VH/VL binder for the C-terminal subunit of methylmalonyl-CoA mutase

The target was the cobalamin-binding C-terminal subunit of a bacterial methylmalonyl-CoA mutase.

Target sequence: MVMKSSRRIPRVLIAKIGLDGHNRGAQVVAYGLRDAGMEVIYTGIRQIAAGVAKTAVEEDVDVIGVSSMVGAHLAVLKRLKRELEALHAADIPVMMGGIIPEEDYDELRELGAGAIFPPGSEVKNIVQYILGVTNGIMDSGSSGNLVRQ

Starting design, the first template: VH: EVQLQESGPSLVKPSQTLSLTCSVTGDSITKYDWSWIRKFPGNKLEYMGYIGDDGSTNYHPSLKSRISITRDTSKNQYYLQLNSVTTEDTATYYCASASGLVWGAGTTVTVSS VL: DIVLTQSPATLSVTPGDSVSLSCRASQSVDEFFHWYQQKSHESPRLLIKYADESASGIPSRFSGSGSGTDFTLSINSVETEDFGMYFCQQLSVKISTFGGGTKLEIK

Folding the sequences together gives this model.
Amino acid sequence: MVMKSSRRIPRVLIAKIGLDGHNRGAQVVAYGLRDAGMEVIYTGIRQIAAGVAKTAVEEDVDVIGVSSMVGAHLAVLKRLKRELEALHAADIPVMMGGIIPEEDYDELRELGAGAIFPPGSEVKNIVQYILGVTNGIMDSGSSGNLVRQ
Amino acid sequence: EVQLQESGPSLVKPSQTLSLTCSVTGDSITKYDWSWIRKFPGNKLEYMGYIGDDGSTNYHPSLKSRISITRDTSKNQYYLQLNSVTTEDTATYYCASASGLVWGAGTTVTVSS
Amino acid sequence: DIVLTQSPATLSVTPGDSVSLSCRASQSVDEFFHWYQQKSHESPRLLIKYADESASGIPSRFSGSGSGTDFTLSINSVETEDFGMYFCQQLSVKISTFGGGTKLEIK
């Protein structure tokens, strides 16, 4: 006999690592995930990987979304994964965002990127990824309205 | 491809304001962060500061009281102002992306009476 | 400020030698670290980005290694066009800084 599982609201950490202040896409994603009923922790820009990993563990997040200084995506993912391993949290999925050359996608996936979302990615696709890796269910009644303001 | 070009005076008198322009082509300046860097006689490089894609600024602490970095997104340009210059400000000035991936050609500025 | 200390200050070599240039940071900069070559009257030329990634069009004889505080630029079989200044740069979340440079000169 299977008990009906309790619904789980995904907790998502959104951060930008490095010097680059490229903030607009991350804010749009954070707002869109909140509108979809997720709990979002937005740490802002100019973070370091160790701080992002620490916050992810302390807040018990289900998914980390990170973007970085242009061209730093490989270095940032390598460092973030190492920091998560040091905190026994390497199982937390990491999705990468931002301007990333397609030639680097395979290497990012080999480094452990769970998903890659270029600029302009629809928030509904990001929501679908998060729900898939977390087995999470958004709050009832909100799921069709992701793209509303 | 993104290209950067510095322009401005080559000679500035002590106590005046140094004003330089960086013209950016190939992409919008609102996509990236943009820096000013200078190279002194004797080959020392100094990162002067940058302006972020949101217009926020960060300056080297030693310059904080007299530096200003601004931009005009309609012209796709960003600017350096350095107030109260002395002969110690004689250098080659570069604009560059804040990531260090793209640099301008540089412009030499001499501060002399 | 994060201080970058480059060593040696000057390196005199014969073409064909293999050399290593060192840069040490006063605190960790993770992998946010570049190597540049600069010849007289030119802009800095990016050689190695993010500690160990070759920049576009850079000959394979240039390689970078290290992370955190200790970084190395290696040049395998120096060619005559390689003589000039080499600078390291950190680009962590702090104001960026450069090393004092290493001059690579012909013996």

Every structure and every binding outcome on this page was computed, not measured.

The Y50L mutant changed one residue in CDR-L2 of VL (numbering is sequential along each chain). In the template, VL Y50 packed against target G71, A72 and A75 and hydrogen-bonded to the backbone of target V70. The mutant was inferior by the score. Its modelled complex was too uncertain to show where L50 went. Leucine is shorter than tyrosine and has no hydroxyl, so it may have filled this spot less well.

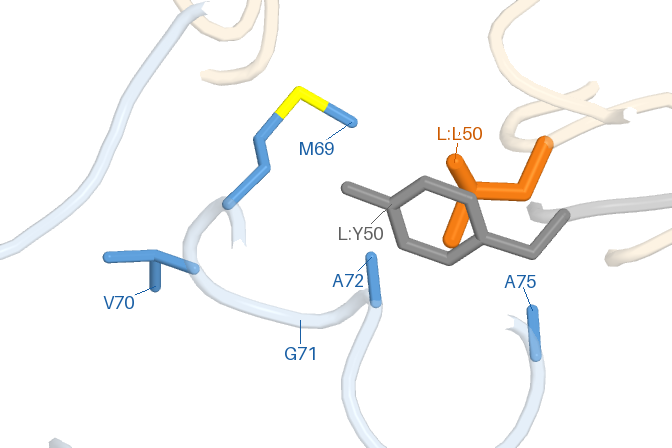
VL Y50L, with the old side chain in gray, the new one in orange, and target residues M69, V70, G71, A72 and A75 in blue. The close-ups each come from a single predicted structure, whose polar contacts are dashed; the text counts only contacts that most of the models share.

Against the same template, a mutant joined VH Y50F/A98L with VL Y50V/V93E. VH Y50 had packed on target L19 and hydrogen-bonded to R46, VH A98 had only grazed L19, and VL V93 had no steady contact. VL Y50 held the contacts described above. By the score this mutant, too, was inferior. No trustworthy interface came with it, and the four substitutions cannot be separated. One plausible cost was the VH Y50F change, which removed the hydroxyl that could bond to R46.

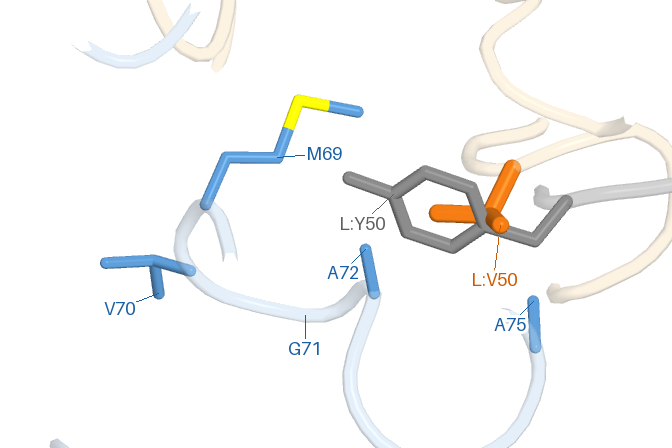
VL Y50V beside target residues M69, V70, G71, A72 and A75.

VH D53Y, in CDR-H2, replaced an aspartate that lay against target H22. The mutant came out level with the template by the score, and the template was kept. Y53 still packed on H22. Elsewhere, VH Y50 exchanged its hydrogen bond to R46 for one to the backbone of G21, VL D30 came to rest on I48, and VL Y50 bonded to the backbone of A72. An aromatic ring can stack on histidine much as an acid can pair with it, which may be why neither residue was favored.

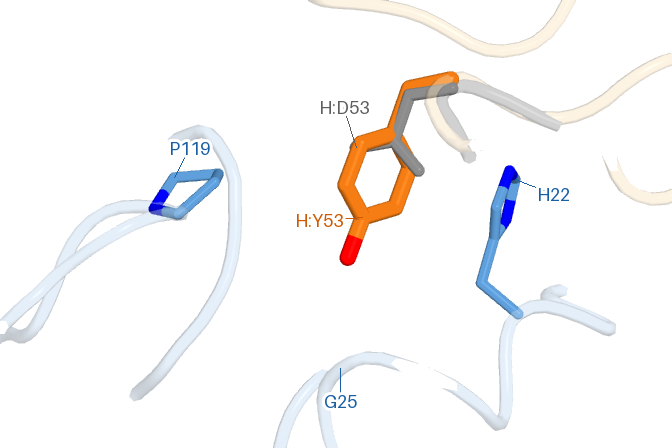
VH D53Y, with the old binder laid onto the new pose, near target residues H22, G25 and P119.

VH S99G trimmed a CDR-H3 serine that packed on target M69. Again the score put mutant and template level, and the substitution was not carried forward. G99 made only slight contact with M69, and VL Y50 lost its hydrogen bond to the V70 backbone. In exchange, VH Y50 bonded to the backbone of G21 and VH D54 settled against H22 and R24. Serine is small to begin with, so losing its side chain probably cost little.

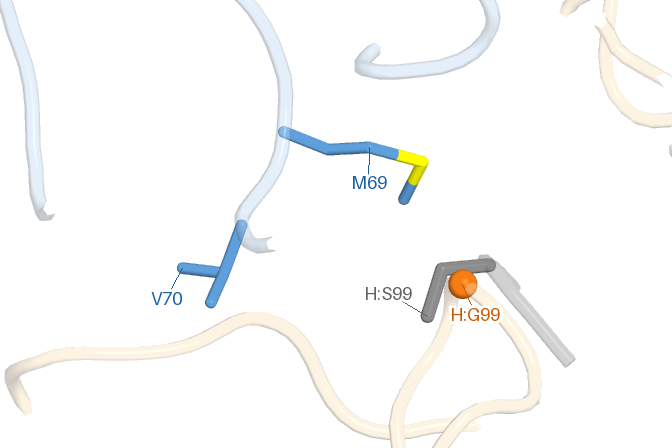
VH S99G beside target residues M69 and V70.

Another mutant combined VH L101K with VL Y50M/S92V/V93S. VH L101 had lightly touched target V70 and G71, VL S92 had brushed L19, and V93 had no steady contact; VL Y50 was still the residue packed on G71, A72 and A75. The mutant was inferior by the score, with no dependable pose to read. Lysine would bring a charge toward apolar V70, a possible cost, but nothing here isolates it.

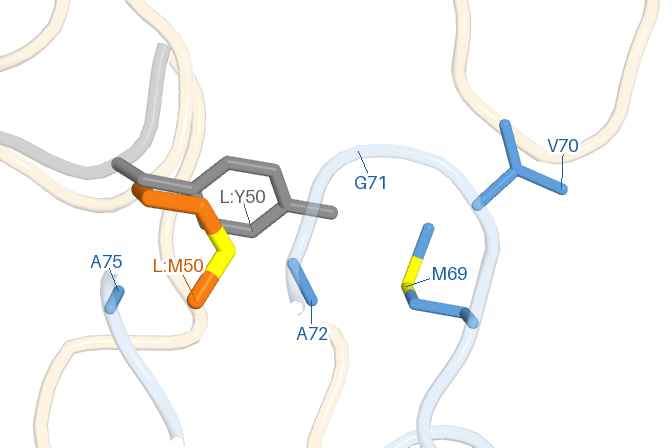
VL Y50M beside target residues M69, V70, G71, A72 and A75.

VH S99Y was joined to VL D30G/D52W. VH S99 sat on target M69, while the two VL aspartates formed salt bridges, D30 with R79 and D52 with K78. This mutant was inferior by the score, and the model gave no confident placement for the new residues. Glycine and tryptophan both removed a negative charge that had faced a basic target residue, which may have contributed.

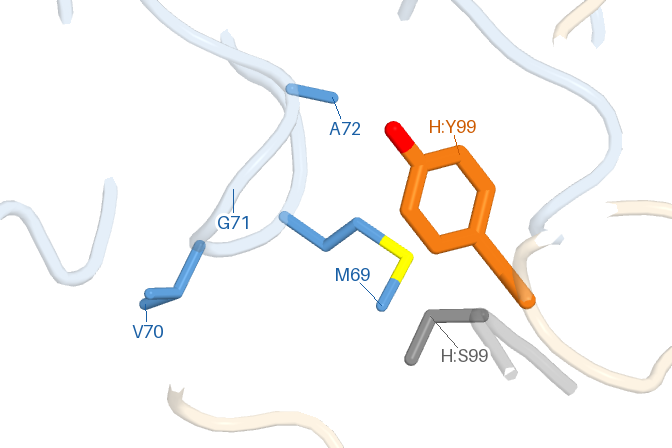
VH S99Y beside target residues M69, V70, G71 and A72.

VL D30E/E31D/F33L altered CDR-L1. D30 paired with target R79 and E31 with R82, while F33 had no steady contact. By the score the mutant was inferior. Its pose was again unreliable. Both acidic charges were kept, so charge alone does not explain the result; the changed side-chain lengths, or the loss of the F33 ring, might.

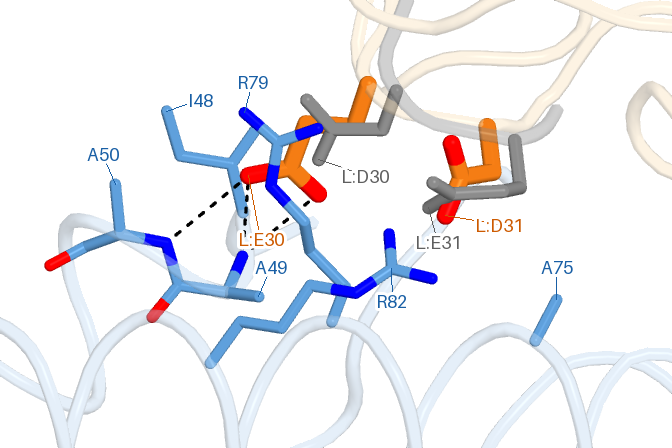
VL D30E and E31D beside target residues I48, A49, A50, A75, R79 and R82.

VH Y32H/D33S was combined with VL Y50I. VH Y32 packed on target V70 and I99. VH D33 hydrogen-bonded to the backbone of G21, although it lay near D20, which carries the same charge. VL Y50 had its usual contacts with the 70–75 stretch. The mutant proved inferior by the score, without a usable pose. Histidine is smaller and more polar than tyrosine, so it may have suited V70 and I99 less, but the three changes remain entangled.

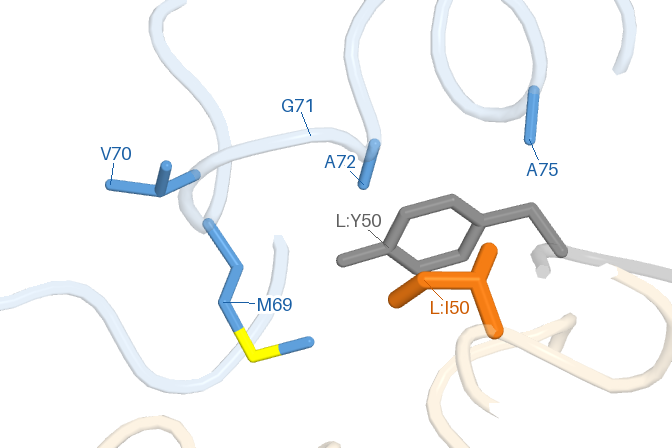
VL Y50I beside target residues M69, V70, G71, A72 and A75.

VH Y32E/G52W/S56W put an acid where Y32 had packed on target V70 and I99, and tryptophans at two CDR-H2 positions that had no steady contact. The score ranked it inferior to the template, and no credible interface was modelled. A charged glutamate is a poor match for two apolar side chains, which is one likely reason.

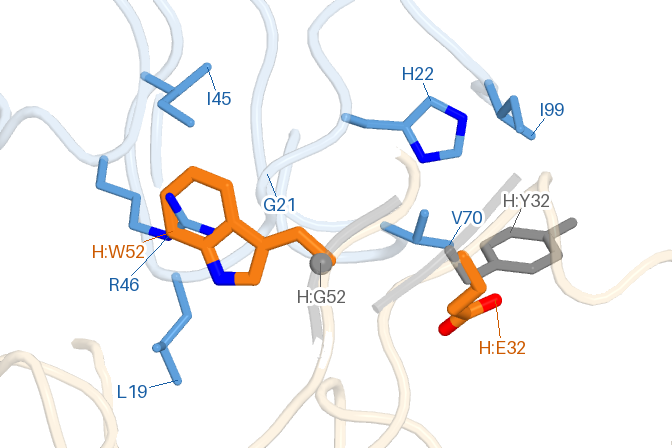
VH G52W and Y32E, laid onto the earlier design's pose, near target residues L19, G21, H22, I45, R46, V70 and I99.

VL Y50M was then made alone, replacing the tyrosine that packed on target G71, A72 and A75 and bonded to the V70 backbone. This mutant was far superior by the score and became the template. M50 kept its packing on A72 and A75 but lost the hydrogen bond. Around it, VH L101 packed on V70, VL F32 reached M69, and VL K49 hydrogen-bonded to the backbone of G71. Methionine's long, flexible, apolar chain may suit the alanines better than leucine's shorter, branched one. The result also suggests that the earlier group containing Y50M was held back by its other substitutions.

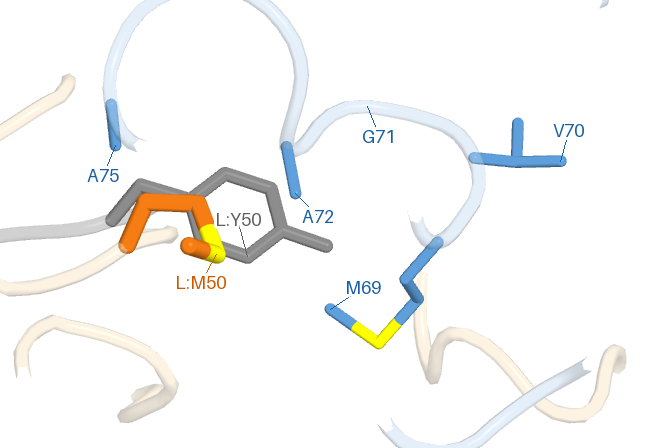
VL Y50M beside target residues M69, V70, G71, A72 and A75.

On the M50 template, VH A98L was combined with VL D30E/V93E/K94L. All four old residues made only slight contact: VH A98 with target L19 and D20, VL D30 with I48, A49 and R79, V93 with L19, and K94 with L19 and R46. The mutant was far inferior by the score, and its pose could not be trusted. V93E would set a charge near apolar L19, a possible fault, though the group does not single it out.

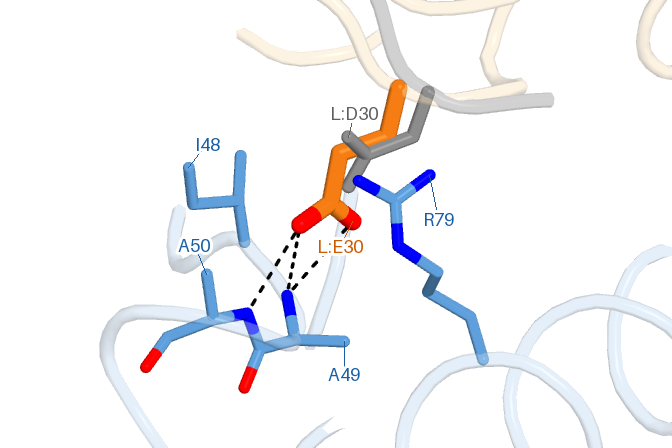
VL D30E beside target residues I48, A49, A50 and R79.

VH D33E/N58Q was joined to VL S92T. VH D33 packed on target D20 despite the like charge and bonded to the G21 backbone; VH N58 grazed R46 and VL S92 grazed I48. By the score the mutant was far inferior, with no reliable contacts to compare. The longer glutamate may have pushed its charge closer to D20.

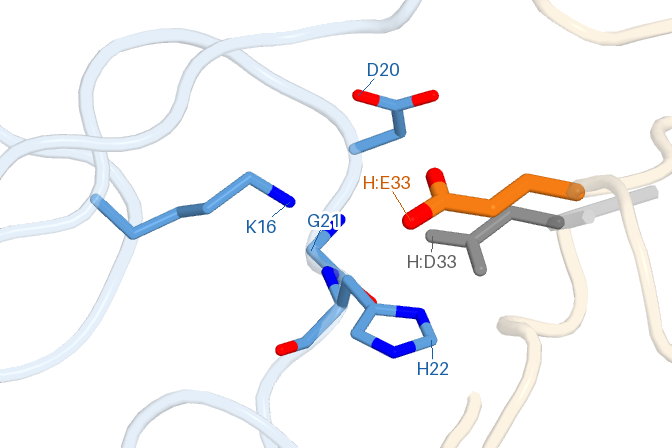
VH D33E, laid onto the earlier design's pose, near target residues K16, D20, G21 and H22.

VH S99L was tested alone, at a serine packed on target M69 and V70. It was far inferior by the score, and the model no longer settled on a pose. Leucine is apolar like its neighbors, so polarity is an unlikely cause; its bulk is a better candidate, given that glycine had been tolerated here.

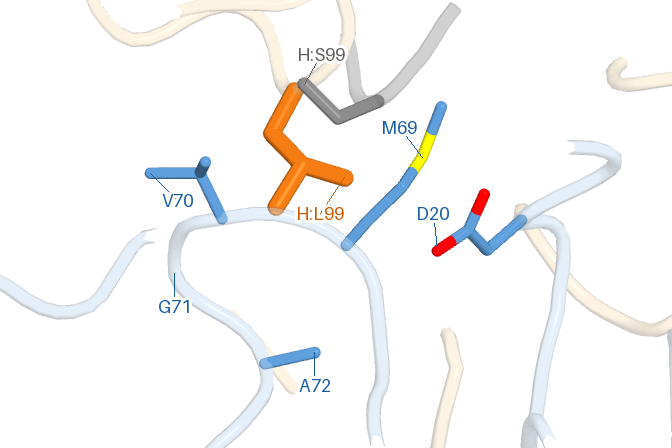
VH S99L beside target residues D20, M69, V70, G71 and A72.

VL D30E/F32M/M50Y returned position 50 to tyrosine while changing two CDR-L1 residues. D30 had lightly touched target I48, A49 and R79, F32 had packed on I17, G18, M69, A72 and V76, and M50 on A72 and A75. The mutant was superior by the score and replaced the template. E30 packed on I48, A49 and R79 and hydrogen-bonded to the backbones of A49 and A50, despite lying near the like-charged E83. M32 kept only A72. Y50 packed on M69, V70, G71 and A72 and regained its bond to the V70 backbone. VH Y50 gained contact with G21, including a hydrogen bond to its backbone, and VL E31 packed on R79; VL K49 lost its bond to G71 and VL L91 its packing on L19. Glutamate's extra length probably helped it reach more of the target, though the gain belongs to the trio.

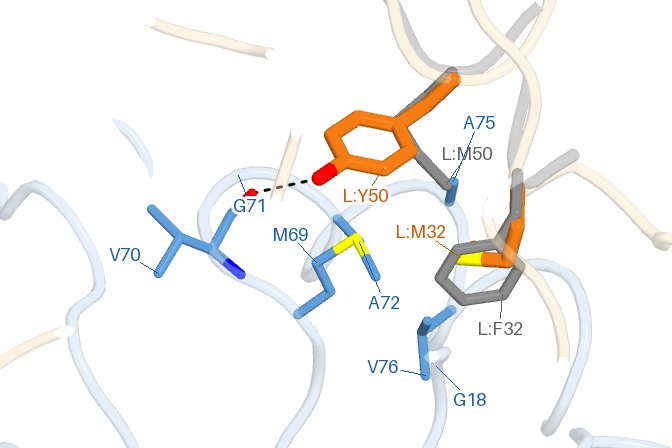
VL M50Y and F32M beside target residues G18, M69, V70, G71, A72, A75 and V76.

VH A98I was combined with VL K94L/I95P/S96T. VH A98 had brushed target D20, VL K94 had brushed L19 and R46, and VL I95 and S96 had each brushed L19. The mutant was superior by the score and was adopted as the template. I98 now packed on L19 and D20, L94 on L19 and R46, and T96 on L19, while P95 had no steady contact. VL L91 regained L19 and VL Y50 regained A75, but VH Y47 and VH Y50 let go of L19, and VH Y50 also left G21. More apolar surface around L19 is the likely benefit, shared among the substitutions.

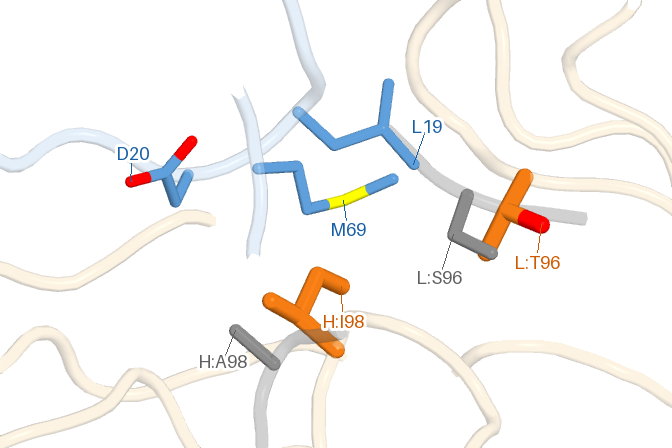
VH A98I and VL S96T beside target residues L19, D20 and M69.

That mutant was the best of the series, far superior to the starting design by the score. It carried VH A98I and VL D30E/F32M/K94L/I95P/S96T, with VL Y50 as at the start.

Final design: VH: EVQLQESGPSLVKPSQTLSLTCSVTGDSITKYDWSWIRKFPGNKLEYMGYIGDDGSTNYHPSLKSRISITRDTSKNQYYLQLNSVTTEDTATYYCASISGLVWGAGTTVTVSS VL: DIVLTQSPATLSVTPGDSVSLSCRASQSVEEMFHWYQQKSHESPRLLIKYADESASGIPSRFSGSGSGTDFTLSINSVETEDFGMYFCQQLSVLPTTFGGGTKLEIK

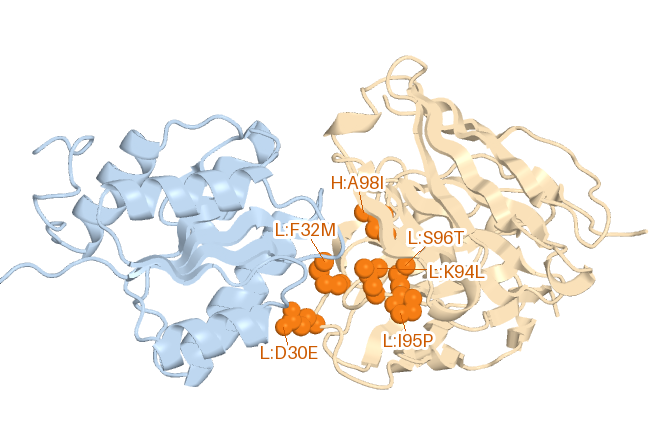
The whole final complex, with the target in pale blue, the binder in pale orange, and side chains that differ from the start as orange spheres.

The predictions favor a binder that meets this target with a few well-matched patches. At VL 50, facing M69 to A75, they favored tyrosine or methionine, depending on the surrounding residues; leucine was inferior alone, and valine and isoleucine only in groups. VL 30 and 31 suit acids facing the basic R79 and R82. Glutamate at 30 belonged to the best design but also to two inferior groups, so its value depends on its company. Around L19, the best design used VH I98 with VL L91, L94 and T96. Leucine at VH 98 and glutamate at VL 93 appeared only together, in two inferior groups, so both deserve caution. VH 99 should stay small: serine and glycine were level, while leucine alone was far inferior. VH Y32 against V70 and VH D33 bonding to the G21 backbone are best kept, since their replacements appeared only in inferior mutants, though always with other changes. VH 53, beside H22, accepted either aspartate or tyrosine. What to avoid, on this evidence, is bulk at VH 99, short branched side chains at VL 50 and, more tentatively, charge set against the apolar V70 and L19.